Engineer: What is the target?

Analyst: RsfS, a ribosomal silencing factor from Chloroflexota. The site in question spans strands, neighboring loops and a helical stretch near the C-terminus.

Engineer: The target sequence is MKREVLLDTLELAHKIVDILDEKQGEDILFLDIREVSTLSEYFIICTGSSVRQVQALIKTVKREIKKEYGVNPRIEGEAQAGWMLADYGDLILHVFSPDRRDFYRLEELWSDGKTVLHLQ

The starting design, an 85-residue minibinder, is MNPEERAEFVKNYAKKFLEILKKAAEEKENVPKPRIVIGEVLIGILKVQIKKHPEKKEELEEIIKELKEVLEKLEEFRKEYLKKQ

Modelled complex:
């Protein structure tokens, strides 16, 4: 039986959180949305302090995850609009500017769900 | 936030987001996938609120119905746009 590293969504999510933290992403939330969504299992929500940082966070996550796991996300949204998304299927990364983070308050929608991790 | 305030917050958020999505659908906008995903999350959260607050069932189910309808239209526009890329 061959032994290989199986990428599971939880391991991927923890790695993404580590990358965001190392690159000074702010207010990082890792959320279990399985009880309220059939499309994805987890959200990661992060604030980038500027348009440039929103872009840099998404770009760095994409690059590092491809390098380590060979997986690419579908990138959606625009940094200048204050909201970018990296869609890994069962895991969706959201990176907001501060004003868009406050406007949508996405984390409050699921306060009945489960917060796995919160890094401020 | 107490449970009643939570239910009201979710309802108001969903109504606000629904209006944004309806405008996009009327304009046949190629909406980014993030907005469709949030709409689907809202449907799930509204269903949880119905279980916790059965007296709000009719009101929240109407919002869910409208969300499902507009999200279906937006997904169709998105798929058609991507095919023509």
């Amino acid at each position: 039986m061959k032994r290989e590293v199986l990428l599971d969504t939880l391991e991927l999510a923890h790695k993404i959180v580590d990358i965001l933290d190392e690159k000074q992403g702010e207010d990082i939330l890792f959320l279990d949305i399985r009880e309220v969504s059939t499309l994805s299992e987890y959200f990661i929500i992060c604030t980038g302090s500027s348009v440039r940082q929103v872009q840099a966070l998404i770009k760095t996550v994409k690059r590092e995850i491809k390098k380590e796991y060979g997986v690419n996300p579908r990138i959606e949204g625009e940094a200048q609009a204050g909201w970018m998304l990296a869609d890994y299927g069962d895991l969706i990364l959201h990176v907001f500017s501060p004003d868009r983070r406050d406007f949508y308050r996405l984390e409050e929608l699921w306060s009945d769900g489960k917060t796995v991790l919160h890094l401020q | 936030m107490n449970p009643e305030e939570r239910a009201e917050f979710v309802k108001n958020y969903a109504k606000k987001f629904l209006e944004i999505l309806k405008k996009a659908a009327e304009e046949k906008e190629n909406v980014p996938k993030p907005r469709i995903v949030i709409g689907e999350v809202l449907i799930g959260i509204l269903k949880v609120q119905i279980k916790k607050h059965p007296e709000k069932k009719e009101e929240l189910e109407e919002i869910i119905k409208e969300l499902k309808e507009v999200l279906e239209k937006l997904e169709e526009f998105r798929k058609e746009y991507l095919k023509k890329q």

What kind of evidence do we have?

Analyst: All structures and binding outcomes here are computational estimates, and none has been measured. The starting design, our first baseline, has no reliable pose on the target.

Engineer: The first step makes R6V and Y13H in the binder's helix 1, where neither old residue has dependable contacts. Weaker or stronger?

Analyst: Weaker, by prediction, so both are dropped. The pose stays uncertain, leaving no contacts to explain why.

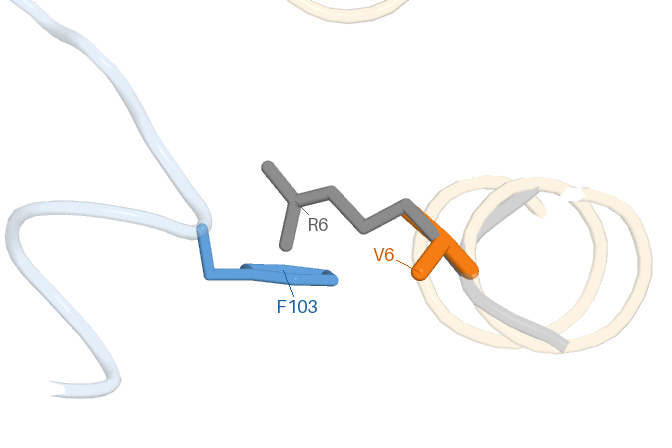
R6V near target F103, with the old binder laid onto the new pose, the old side chain gray, the new one orange and target residues blue. Only one of the repeated predictions is pictured each time, with dashes for its possible hydrogen bonds; only those that persist from model to model count as bonds in the text.

Engineer: Rate P34F with G44I, in helix 2, again without known contacts to begin from.

Analyst: Harmful, the prediction suggests. The added hydrophobic bulk brings no trustworthy pose, and the baseline stands.

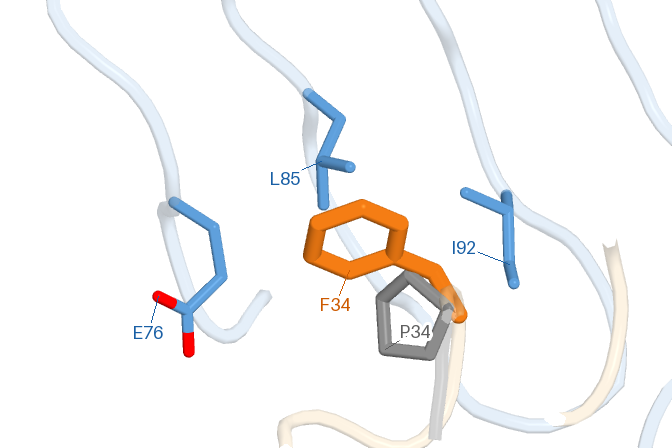
P34F with target E76, L85 and I92, the old binder laid onto the new pose.

Engineer: Will the target be bound less tightly after R6F and R35Q? Neither arginine has an established partner.

Analyst: No, about equally tightly in the model. F6 lies against target L109, S111 and D112, and Q35 against target W83, but these contacts bring no clear gain. Neither mutation is kept.

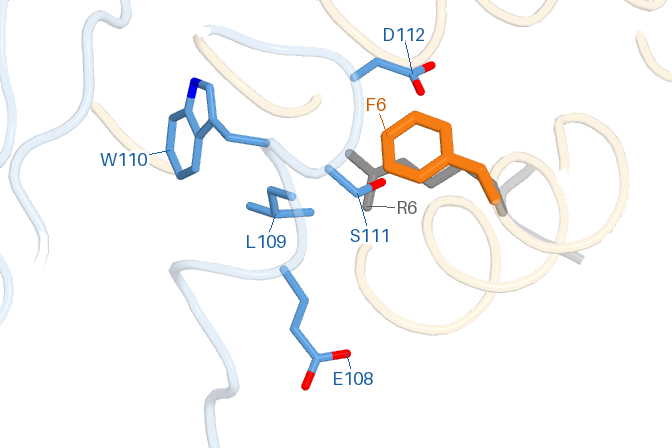
R6F beside target L109, S111 and D112.

Engineer: Does R6F alone, from that same unsettled start, hold the target more firmly?

Analyst: No, it is expected to hold about as firmly, and is set aside. F6 again meets target L109 and S111. Evidently R35Q made little difference.

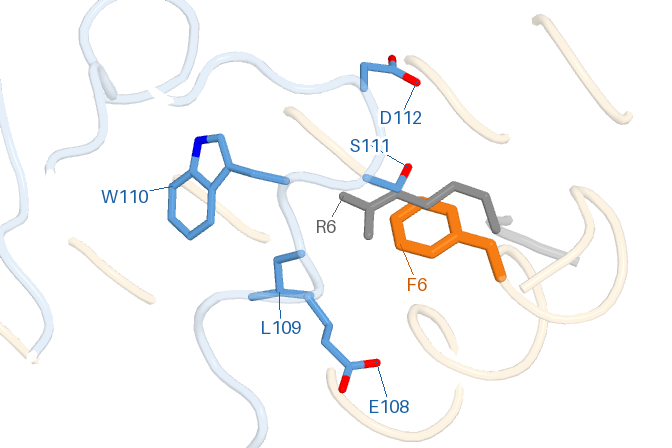
R6F with target residues E108 through D112.

Engineer: Next are K33F and V41L in helix 2, whose old residues have no defined contacts either. Weaker or stronger?

Analyst: Stronger, as predicted, and this becomes the baseline. L41 nestles against target L39, F43 and W110, while F33 finds no consistent partner. The longer leucine may anchor the helix in that hydrophobic patch, though neither mutation is tested alone.

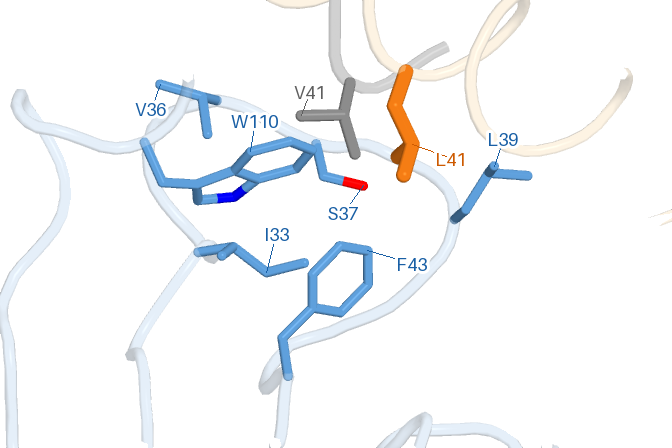
V41L among target L39, F43 and W110.

Engineer: Binder P34 now rests on target E76, W83 and L85, and binder E40 on target L39. Rate P34R with E40Q.

Analyst: Likely harmful to predicted binding, so both are discarded. The pose becomes uncertain again. A long, charged arginine may suit W83 and L85 poorly compared with proline's compact ring, but E40Q could also be responsible.

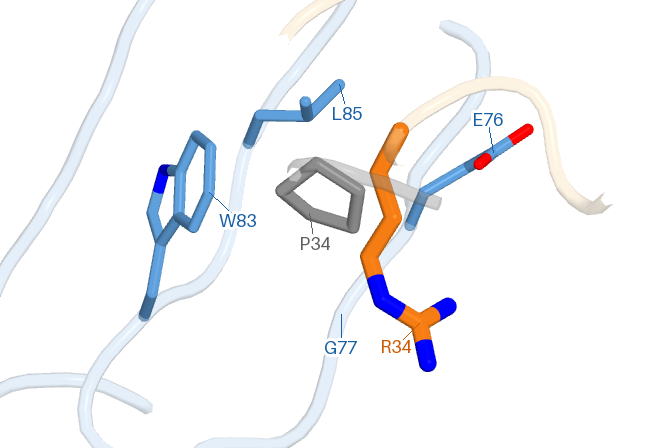
P34R near target E76, W83 and L85.

Engineer: Binder R6 hydrogen-bonds to target S111 and the backbone of E108 and L109, and forms a salt bridge with D112. V31, in the binder's loop, has no regular contact. Is binding less tight after R6V and V31S?

Analyst: No, it is predicted to be far tighter, and both enter the baseline. V6 merely rests on target D112, but S31 hydrogen-bonds to target E76 and, through backbone, to E78. Binder F33 gains target L85, R35 gains W83, and L41 gains I33, although binder Y13 loses its packing on Y104. A small hydroxyl beside the acidic residues plausibly seats the loop, but the mutations share the credit.

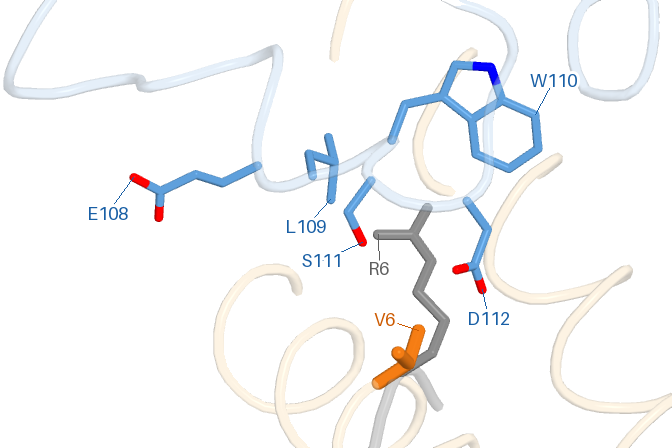
R6V next to target residues E108 through D112.

Engineer: Binder Y13 hydrogen-bonds to target Y104's backbone and touches L109, while binder F33 covers target E76, L85 and D87. Do Y13I and F33K give a firmer hold?

Analyst: No, a far looser one in the model, so neither stays. The pose shifts. I13 keeps target L109 but has no hydroxyl for the hydrogen bond. K33 reaches target L39, D87 and the G89 backbone, leaving E76 and L85. Its salt bridge with D87 apparently cannot make up for losing both aromatic residues.

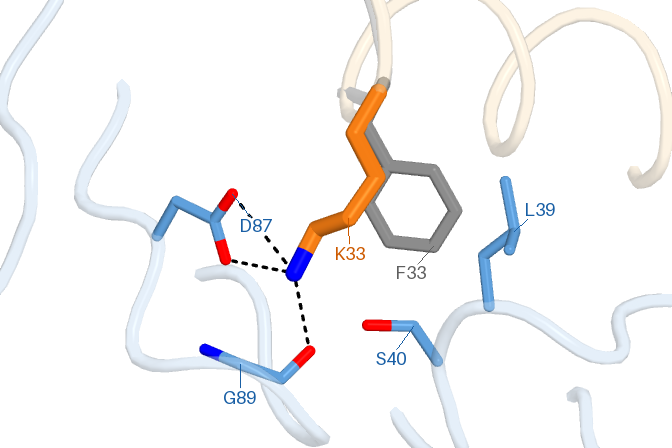
F33K with target L39, D87 and G89, the old binder laid onto the new pose.

Engineer: Binder S31 has those hydrogen bonds to target E76 and E78. Weaker or stronger with S31Q?

Analyst: Much weaker, by prediction, and serine stays. Q31 finds no lasting partner, the pose moves, and binder F33 comes off target E76 and L85. This lone mutation suggests that polarity is insufficient here: the side chain probably has to be short too.

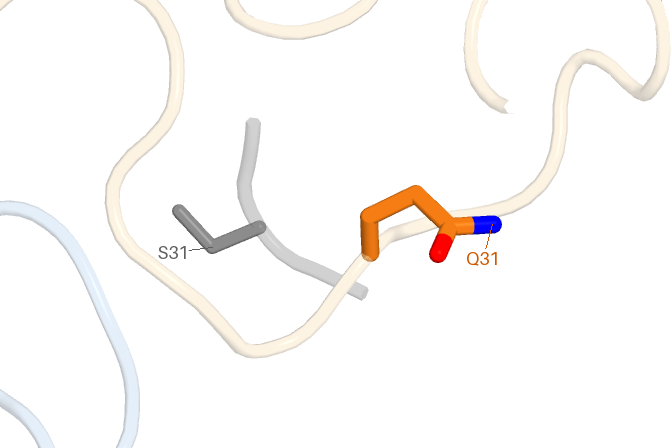
S31Q, with the old binder laid onto the new pose and no target residue close enough to draw.

Engineer: Rate V6Y with V37L. Binder V6 touches target D112, and V37 sits on target F43 and I92.

Analyst: Neutral, most likely, for predicted binding, so the baseline is unchanged. Y6 adds packing and a backbone hydrogen bond at target L109, and L37 keeps valine's partners. Both positions seem to tolerate these larger residues without profiting.

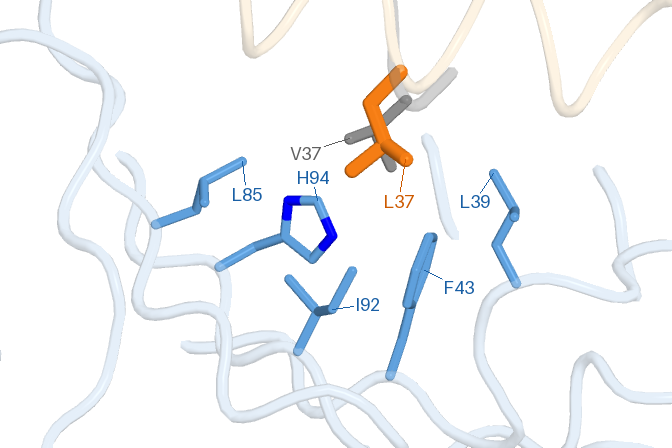
V37L near target F43 and I92.

Engineer: Binder F9 leans on target E108, and P34 on target W83 and L85. Will F9Y and P34S loosen binding?

Analyst: Yes, the model expects so, and they are dropped. Y9 gains a hydrogen bond to target E108, but S34 keeps only W83, and binder S31 and Y81 lose their bonds to target E78. Serine may cover the hydrophobic surface less well than proline.

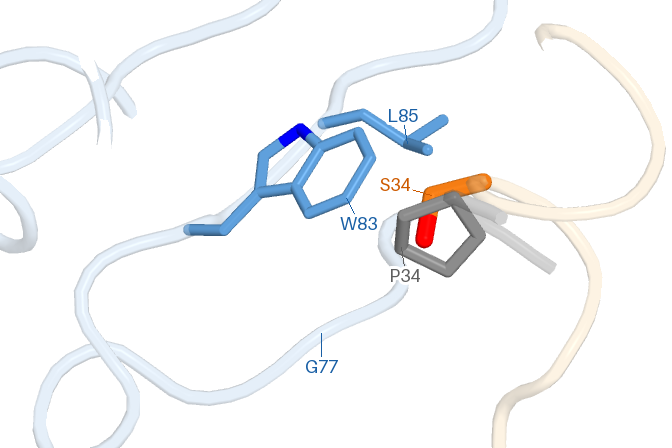
P34S beside target W83 and L85.

Engineer: Does F9Y, again replacing the ring on target E108, bind more firmly when paired with Y81K? Binder Y81, in helix 3, hydrogen-bonds to target E78.

Analyst: No, less firmly as computed, so the baseline holds. Y9 touches target E108 and L109, K81 has no stable contact, and binder S31 loses its hydrogen bonds. A positive charge near E78 evidently doesn't guarantee a salt bridge. F9Y appears in both weaker pairs, but never alone.

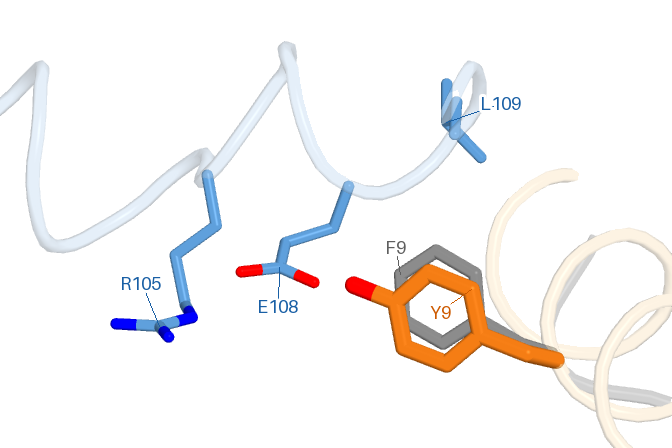
F9Y with target R105, E108 and L109, the old binder laid onto the new pose.

Engineer: Weaker or stronger with S31R and Y81K? The old residues both bond to target E78, and S31 also to E76.

Analyst: Far weaker, the prediction says, and neither is retained. The pose shifts and neither new residue engages the target steadily. Arginine's charge should suit the glutamates, so its length may be the trouble, as with glutamine, though Y81K clouds the comparison.

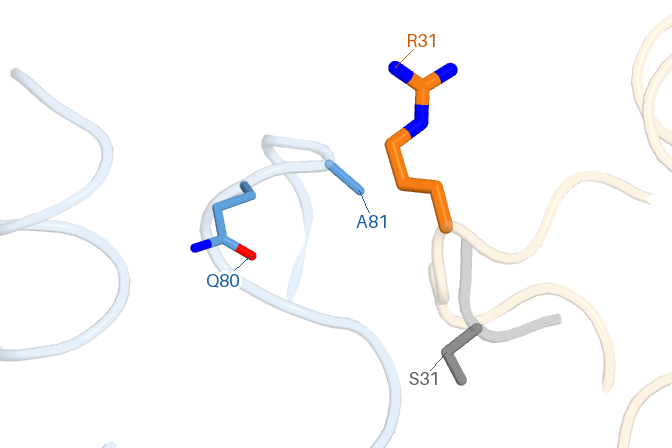
S31R near target Q80 and A81, the old binder laid onto the new pose.

Engineer: Rate A25L, in helix 1, where the alanine makes no regular contact with the target.

Analyst: Beneficial, according to the prediction, and it joins the baseline. L25 doesn't engage the target either, so contacts don't explain the gain. Better packing within the binder is one possibility.

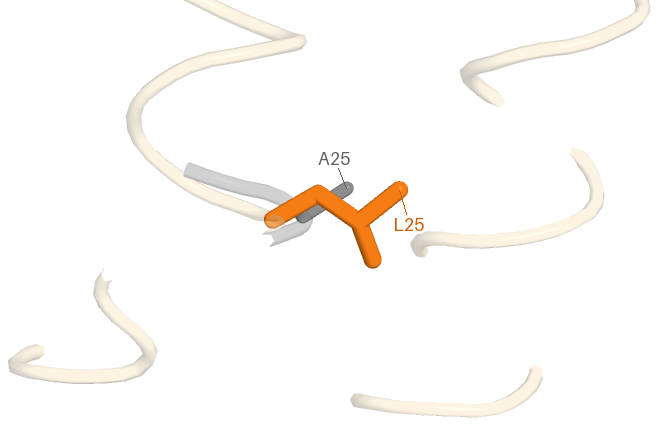
A25L, with no target residue near enough to draw.

Engineer: Binder N30 only grazes target E78 and A81, and binder V48 just brushes target E35 and V36. Is the target bound less tightly after N30G and V48K?

Analyst: No, more tightly in the model, and both carry forward. K48 lies along target E35 and V36, forms a salt bridge with E35 and hydrogen-bonds to the D112 backbone. Lysine's reach and charge seem to suit this acidic edge. G30 has no steady contact, but could help by letting the loop bend.

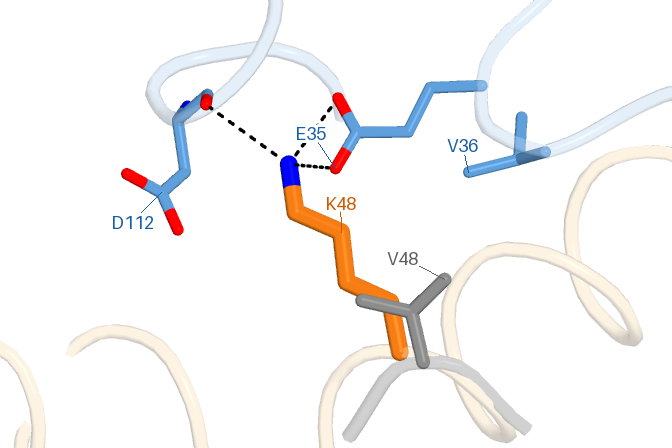
V48K with target E35, V36 and D112.

Engineer: Do S31Q and P34G give a firmer hold? Binder S31 bonds to target E76, and P34 sits on target W83 and L85.

Analyst: No, a much looser predicted hold, so they go. In a shifted pose, Q31 and G34 make backbone hydrogen bonds to target R74 and E76, respectively. Binder F17 loses target Y104, and I20 loses F103. Glutamine was already costly alone, and glycine has no side chain to replace proline's packing.

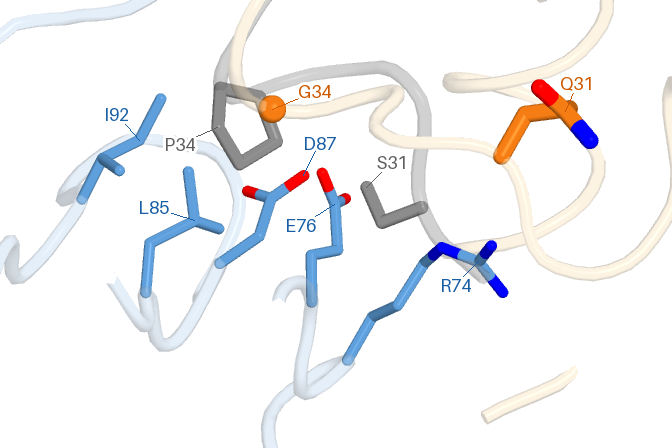
P34G and S31Q near target R74, E76 and L85, the old binder laid onto the new pose.

Engineer: Binder F33 spans target E76, L85 and D87, and binder I38 meets target W83 and L106. Weaker or stronger with F33I and I38V?

Analyst: Much weaker, as modelled, and both are rejected. V38 keeps its partners, but I33 retains only target E76, whose bonds to binder S31 and R78 disappear. The broad ring may support that polar network, though trimming position 38 could also matter.

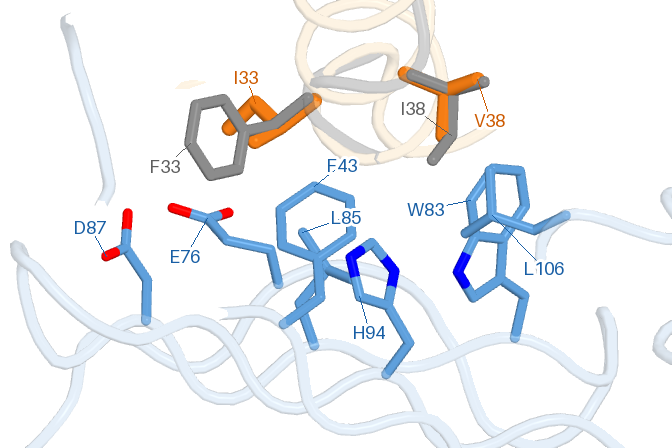
I38V and F33I with target E76, W83, L85, D87 and L106.

Engineer: Rate I20M with V37M. Binder I20 touches target F103, and V37 touches target F43 and I92.

Analyst: Very harmful, the model indicates, so the baseline remains. M20 adds target Y104, while M37 trades target F43 for L85. Binder K48 loses its salt bridge, and F33 and R35 lose target D87 and W83. Flexible methionines may fit less snugly than branched residues, but their effects can't be separated.

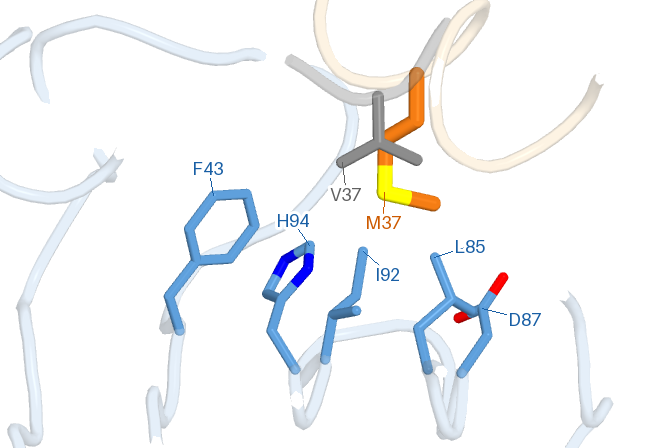
V37M among target F43, L85 and I92.

Engineer: Which design is best overall?

Analyst: The one carrying R6V, A25L, N30G, V31S, K33F, V41L and V48K. It has a confidently modelled interface and far better predicted binding than the start.

Its sequence is MNPEEVAEFVKNYAKKFLEILKKALEEKEGSPFPRIVIGELLIGILKKQIKKHPEKKEELEEIIKELKEVLEKLEEFRKEYLKKQ

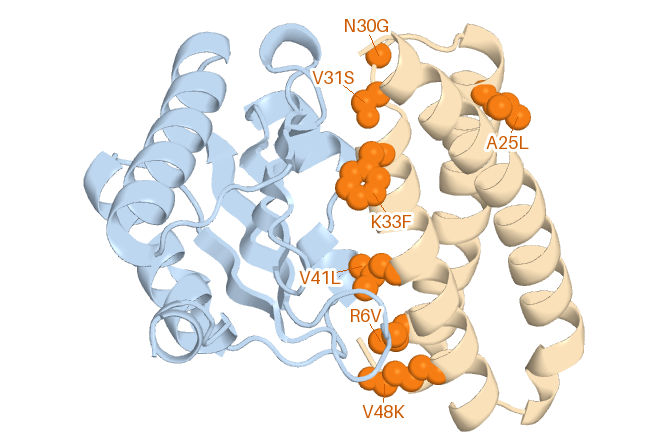
The final complex, with the target pale blue, the binder pale orange and side chains that differ from the start as orange spheres.

Engineer: So what does this target want from a binder?

Analyst: The predictions favor a hydrophobic helix 2 with polar contacts at either end. Binder F33 lays a ring over target E76, L85 and D87, and compact P34 covers W83 and L85. Branched binder residues V37, I38, L41 and I45 meet target I33, F43, W83, I92, L106, L109 and W110. From helix 1, binder F9, Y13, F17 and I20 cover target F103, Y104, E108 and L109.

At one end, the models favor a short hydroxyl at binder position 31 for target E76, which also pairs with binder R78. At the other, binder K48 and K52 form salt bridges with target E35 and D112.

The clearest thing to avoid is a long side chain at binder position 31. Replacing P34, removing the ring at 33 and placing methionines at 20 and 37 also look unfavorable, though that evidence comes from paired mutations. Extra contacts at position 6 bring no evident predicted benefit.